Variants of a minibinder against ribosomal protein uS8

The target was the bacterial small ribosomal subunit protein uS8.

Target sequence: MSMDLIADMIAMINNAQEKYLEKIDTPSSKIKEEICKILKEEGYVASYKKIENYKQGLLRIYFEYGQNRERTITEIKRISKPGLRIYRTWDDLPKVYNRLGICIVSTSKGLMTDKDAKKKHLGGEIICKVW

Starting binder sequence: QPLTIEQLLERAKNLIKEYEKSGDPEAVKEARESLIVFHRNIRLLFQREDPKLSGKEKRAFEKYINRMIEEYDKVFEKVSELEEEVKKLEEAQQ

Every structure and outcome described here is a computed prediction, and none was measured in a laboratory.

In the first trial, the binder bearing I69L+E70D was predicted to stick to the target better than the starting design, and it became the running best. Both positions lie on the binder's third helix and kept their partners: Leu69 rested against the target's Arg99 and Leu100, and Asp70 formed a salt bridge with Arg99. Among the shifts nearby, binder Asn66 gained a hydrogen bond to Arg99 and binder Ile65 left Leu100. The helix may have settled more comfortably against this target loop, but neither change can be credited alone.

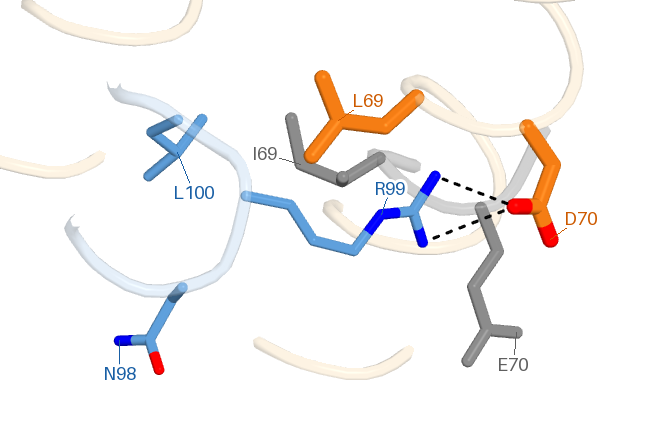
I69L+E70D beside target Asn98, Arg99 and Leu100, with old side chains in gray, new ones in orange and target residues in blue. Throughout, dashed lines are the polar contacts of just the one model drawn; the text follows the consensus of the predictions, so the two can differ.

Predicted binding after L44Y was on par with that of the running best. On the binder's second helix, Leu44 had touched the target's Glu70. Tyrosine kept that contact, reached target Gly66 and made a hydrogen bond to target Thr72. This loop seemed to have room for a large ring without rewarding it, and leucine stayed.

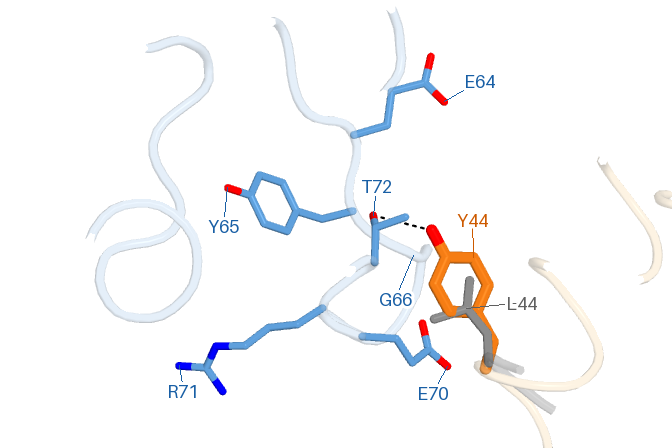
L44Y beside the target loop that includes Gly66, Glu70 and Thr72.

The N66D variant was expected to bind about as well as the running best. Aspartate turned the hydrogen bond from the binder's third helix to target Arg99 into a salt bridge. That arginine was already paired with binder Asp70 and Asp73, so further negative charge may have had little to add. Asn66 was retained.

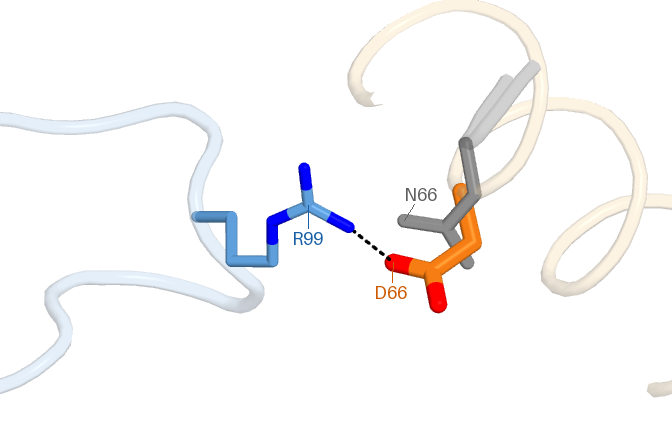
N66D beside target Arg99.

Against the running best, F76E won on predicted binding and was carried forward. The phenylalanine, on the third helix, had lain against Lys115 in a target helix, and glutamate formed a salt bridge with the same lysine. Although binder Glu77 lost its hold on target Lys119, a charged side chain apparently suited this charged surface better than an aromatic ring.

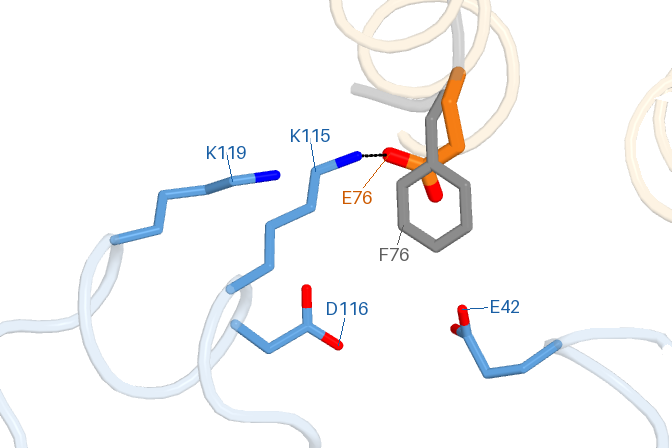
F76E among target Glu42, Lys115, Asp116 and Lys119.

For this binder, I36T hindered modelled binding and was dropped. Ile36, on the second helix, had leaned on the target's Glu41. Threonine instead made a hydrogen bond to that residue's backbone, and binder His39 lost its packing against target Glu42. A hydroxyl group must shed water to bond at an interface, so the new bond may not have repaid the loss of nonpolar contact.

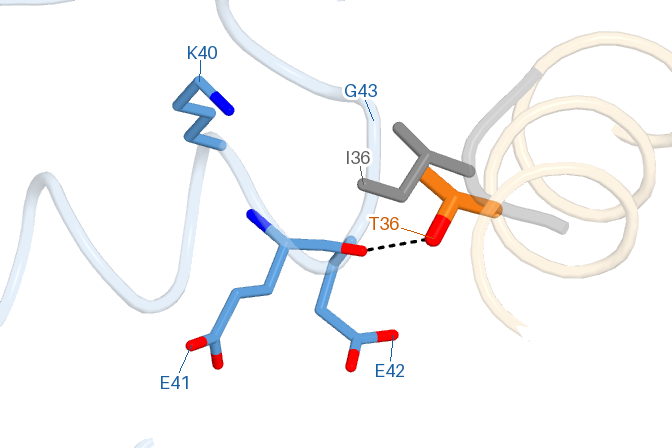
I36T beside the target stretch from Lys40 to Gly43.

The binder bearing F46V was predicted to hold the target less well than the running best. From the second helix, Phe46 had spanned the target's Tyr97 and Leu100, whereas valine reached only Leu100. Binder Asn66 also lost its hydrogen bond to target Arg99. Valine was probably too short to cover this hydrophobic patch, and phenylalanine stayed.

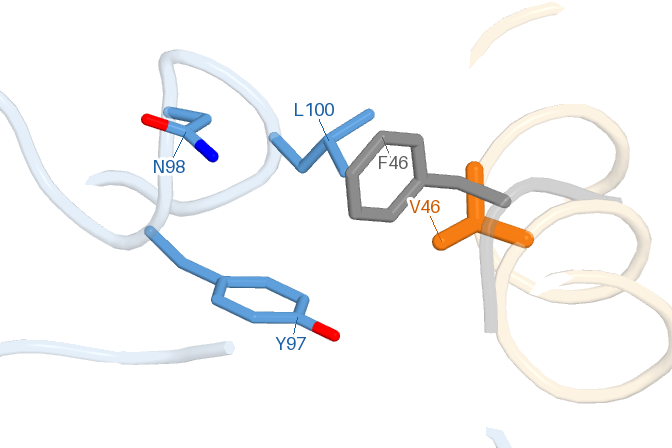
F46V beside target Tyr97, Asn98 and Leu100.

Computed binding after D70N was level with that of the running best, which kept Asp70. The salt bridge to target Arg99 became a hydrogen bond. Asparagine is close to aspartate in shape and can still accept a bond from arginine, which suggests that a polar partner was sufficient here even without a charge.

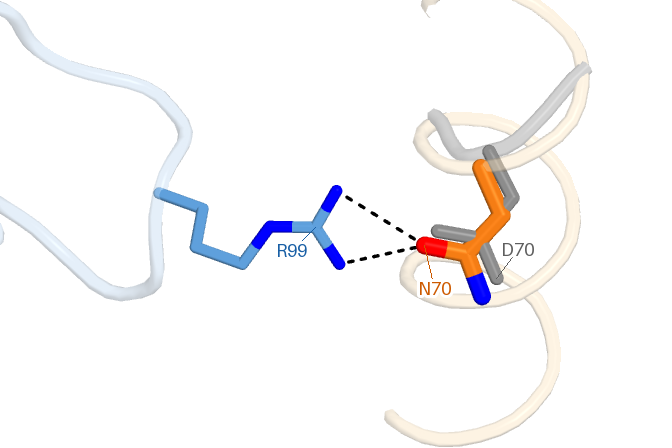
D70N beside target Arg99.

The D70Y variant was expected to bind less tightly than the running best and was set aside. Tyrosine found no lasting contact to replace the salt bridge, and binder Asn66 let go of target Arg99 as well. Taken with the previous trial, this implied that position 70 could spare its charge more easily than its contact with the arginine.

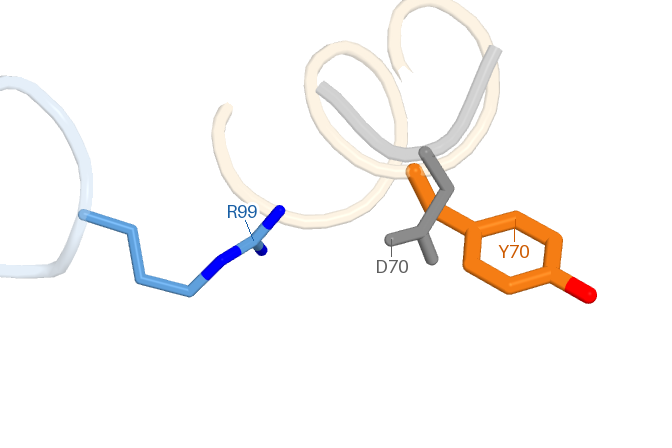
D70Y beside target Arg99.

Set against the running best, E77D came out ahead on predicted binding and was kept. Glu77, on the third helix, had by this stage no stable partner on the target. Aspartate, shorter by a methylene group, formed salt bridges with the target's Lys115 and Lys119. Since the charge was unchanged, the gain plausibly came from where the shorter, less flexible side chain held it.

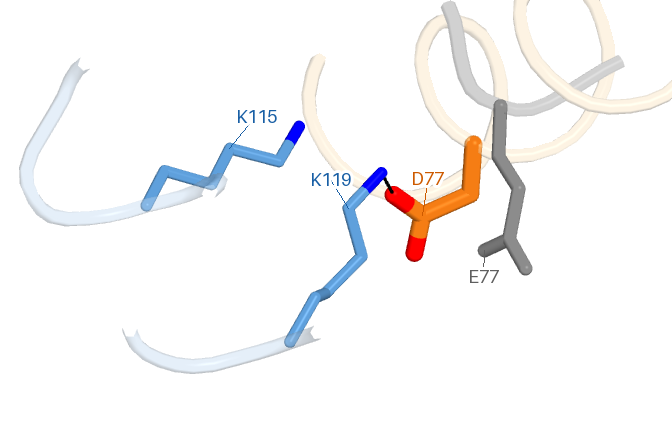
E77D beside target Lys115 and Lys119.

I36A helped modelled binding and joined the running best. Alanine preserved the contact that isoleucine had made with target Glu41. Binder Arg32 now met Glu41 too, and binder His39 bonded to the backbone of target Leu100, although binder Glu83 came near the like charge of Glu41. A small nonpolar side chain may have let the helix sit closer, which the branched, polar threonine had apparently not achieved.

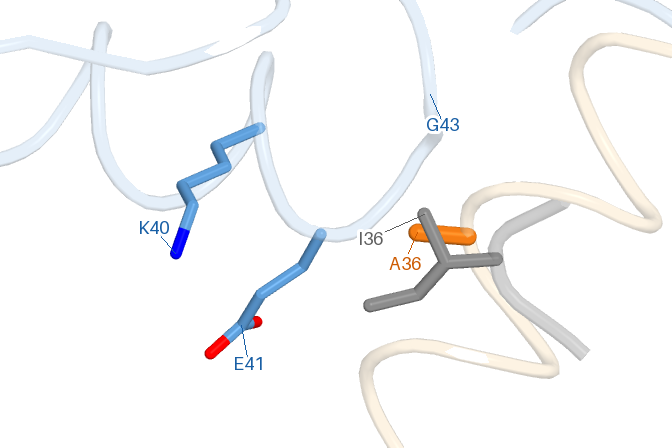
I36A beside target Lys40, Glu41 and Gly43.

The binder bearing H39M was predicted to stick better than the running best and replaced it. On the second helix, His39 had made hydrogen bonds to the target's Glu42 and the backbone of its Leu100, and methionine only grazed those residues. Binder Arg43, however, gained a salt bridge with Glu42 and a bond to the Leu100 backbone, while giving up one to the backbone of target Gly43. The benefit may therefore have been indirect, with histidine vacating partners that the neighbouring arginine could use better.

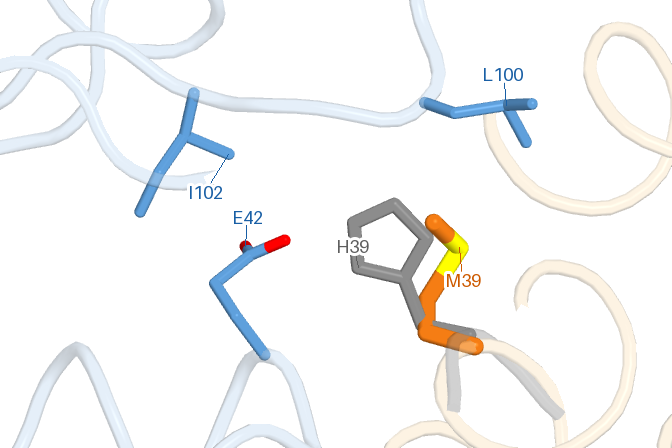
H39M beside target Glu42, Leu100 and Ile102.

Predicted binding after L44K was worse than that of the running best, so Leu44 remained. Leucine had rested against target Glu70, while lysine merely brushed it and the nearby Tyr65, Arg71 and Thr72, forming no salt bridge. Binder Arg40 also lost its bond to the Tyr65 backbone. Since tyrosine had been tolerated here, the position seemed to prefer a side chain that could lie against the loop over a flexible, charged one.

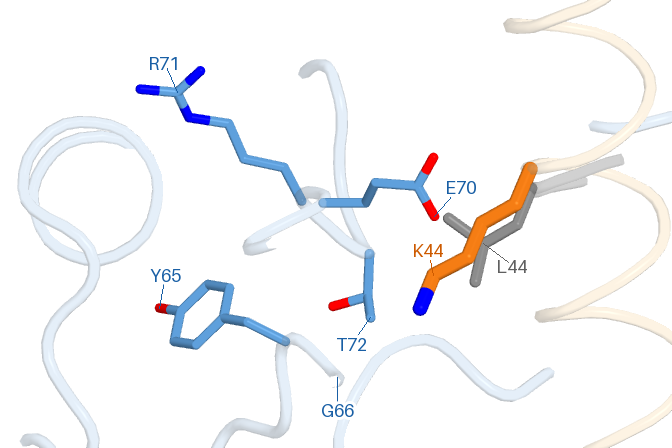
L44K beside target Tyr65, Gly66, Glu70, Arg71 and Thr72.

The N66D variant, made this time from the newer running best, was expected to bind about as tightly as its parent. Once more a hydrogen bond to target Arg99 became a salt bridge. The intervening changes had evidently not made the extra charge useful, and it was not adopted.

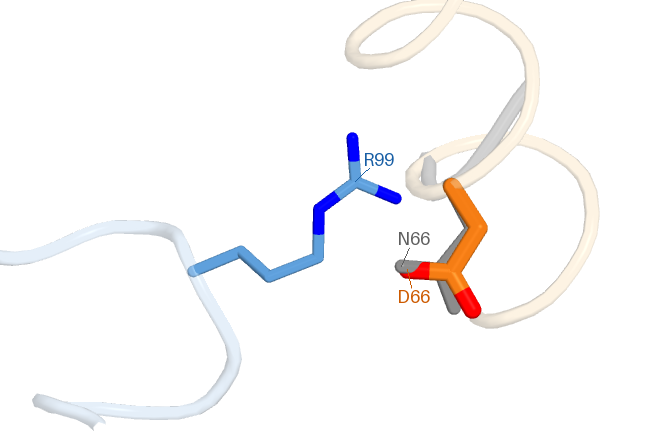
N66D with the target's Arg99.

Against the running best, R40E lost heavily on predicted binding and was discarded. From the second helix, Arg40 had lain along the target's Gly43 and Thr72, paired with its Glu64 and bonded to the backbone of its Tyr65. Glutamate kept only a faint touch on Gly43, and binder Arg32 and Ala36 both came away from target Glu41. Lost reach, lost hydrogen bond donors and repulsion from Glu64 could all have contributed.

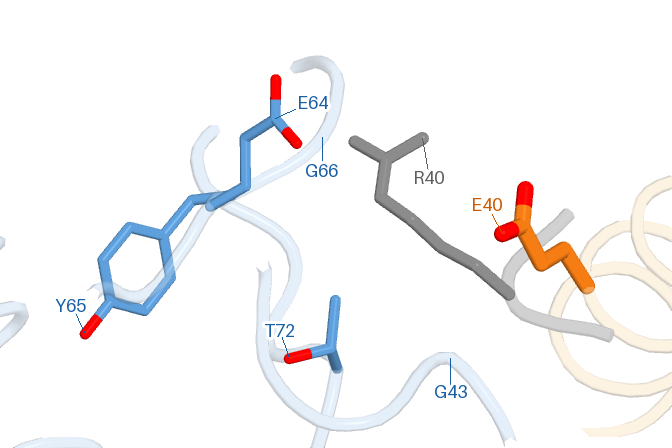
R40E among target Gly43, Glu64, Tyr65, Gly66 and Thr72.

For this binder, R43K severely hindered modelled binding and was rejected. Arg43, on the second helix, had formed a salt bridge with target Glu42 and hydrogen bonds to target Tyr44 and the backbones of Glu42 and Leu100. Lysine still lay against Tyr44 and Leu100 and bonded to Tyr44, but the salt bridge and backbone bonds were gone. Positive charge alone appeared insufficient, probably because arginine's broad guanidinium group can bridge partners that lysine's compact amino group cannot span.

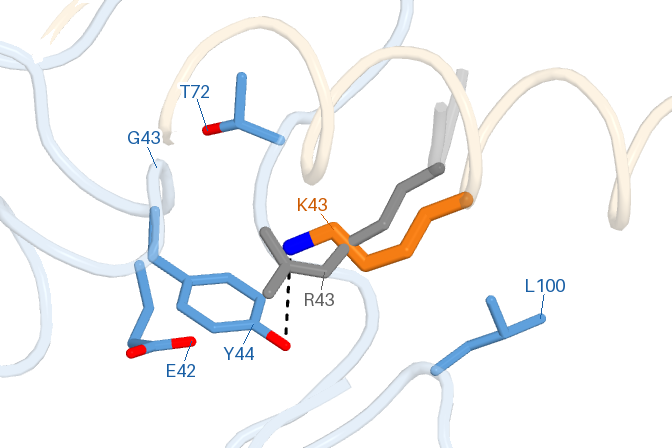
R43K among target Glu42, Gly43, Tyr44, Thr72 and Leu100.

The binder bearing N66D+D77E was predicted to stick about as well as the running best, and neither change was kept. Asp66 again replaced a hydrogen bond to target Arg99 with a salt bridge. Glu77 gave up the bridges to target Lys115 and Lys119, barely reaching the latter, and binder Glu76 lost its bridge to Lys115. The gain may have offset the losses, but N66D alone had been neutral, so the contacts do not fully explain the tie.

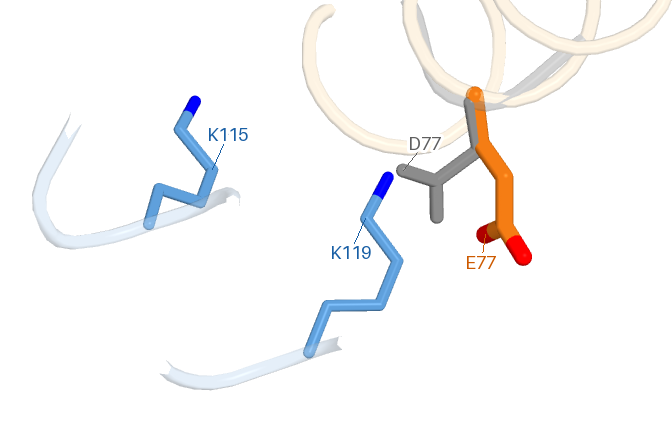
D77E beside target Lys115 and Lys119.

Computed binding after R43Q was far worse than that of the running best, and Arg43 stayed. Glutamine lay against the target's Tyr97 and Trp131 and made none of arginine's bonds to Glu42, Tyr44 or Leu100. Along the same binder helix, Arg32 and Ala36 left target Glu41, and Arg40 lost its bond to target Tyr65. As with lysine, the loss of arginine's network was the likely cause.

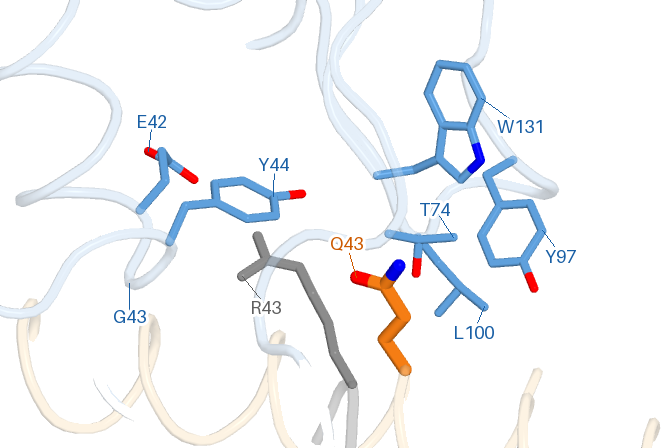
R43Q among target residues including Glu42, Tyr44, Tyr97, Leu100 and Trp131.

The E84D variant was expected to bind about as well as the running best and was not carried forward. Glu84, far along the third helix, had only skimmed target Lys120, and aspartate made no persistent contact. There was probably little to lose at this edge of the interface.

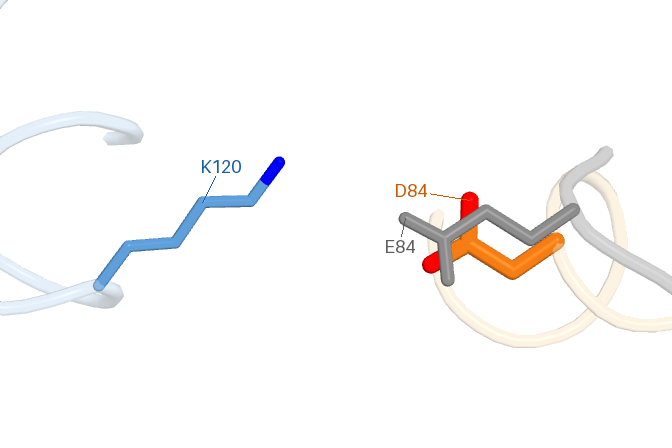
E84D near target Lys120.

Against the running best, E76R roughly tied on predicted binding, leaving Glu76 in place. Glutamate had paired with target Lys115 while sitting near the like charge of target Asp116. Arginine instead formed salt bridges with the target's Glu42 and Asp116 and a hydrogen bond to its Thr113, while binder Arg43 and Asp77 lost their bridges to Glu42 and Lys115 respectively. This mixed surface seemed able to accommodate either charge through an exchange of partners.

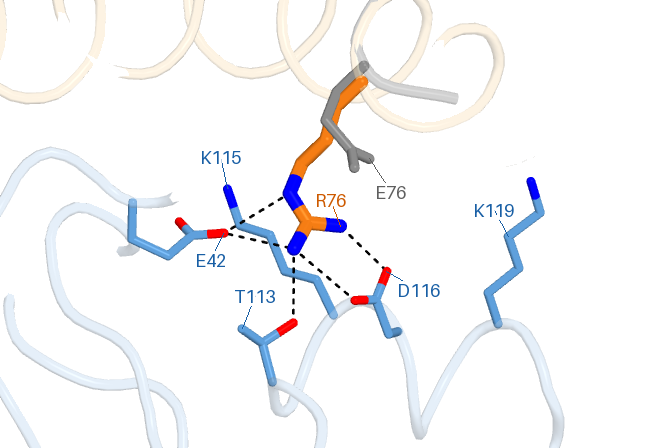
E76R among target Glu42, Thr113, Lys115, Asp116 and Lys119.

The best design overall carried I36A+H39M+I69L+E70D+F76E+E77D. It was predicted to bind far better than the starting design, and its interface was modelled with confidence.

Final binder sequence: QPLTIEQLLERAKNLIKEYEKSGDPEAVKEARESLAVFMRNIRLLFQREDPKLSGKEKRAFEKYINRMLDEYDKVEDKVSELEEEVKKLEEAQQ

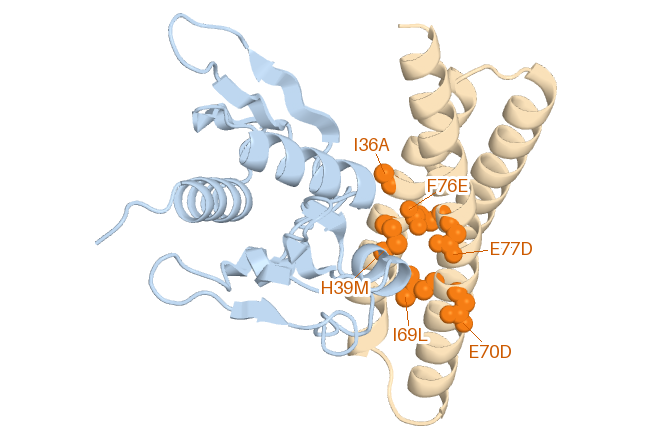
The whole final complex, with the target in pale blue, the binder in pale orange and the side chains that differ from the start as orange spheres.

The predictions favored a binder anchored by arginines on its second helix: Arg40 against the target's Gly43, Glu64, Tyr65 and Thr72, and Arg43 among the target's Glu42, Tyr44 and Leu100. Around them, they favored phenylalanine at binder position 46 to cover target Tyr97 and Leu100, a small nonpolar alanine at 36, methionine over histidine at 39, and leucine or tyrosine at 44.

On the third helix, they favored compact hydrogen bond acceptors facing target Arg99, with asparagine and aspartate serving about equally at 66 and 70, alongside the nonpolar Leu69. Binder Asp73 linked target Arg99 and Lys115 but was never varied. Position 76 did better with a charged side chain than with phenylalanine. Aspartate at 77 was preferred for reaching target Lys115 and Lys119, although glutamate tied when accompanied by Asp66.

The changes most to be avoided, by these predictions, were reversing the charge at binder position 40 and replacing the arginine at 43, even with lysine. Smaller but clear losses came with threonine at 36, lysine at 44, valine at 46 and tyrosine at 70.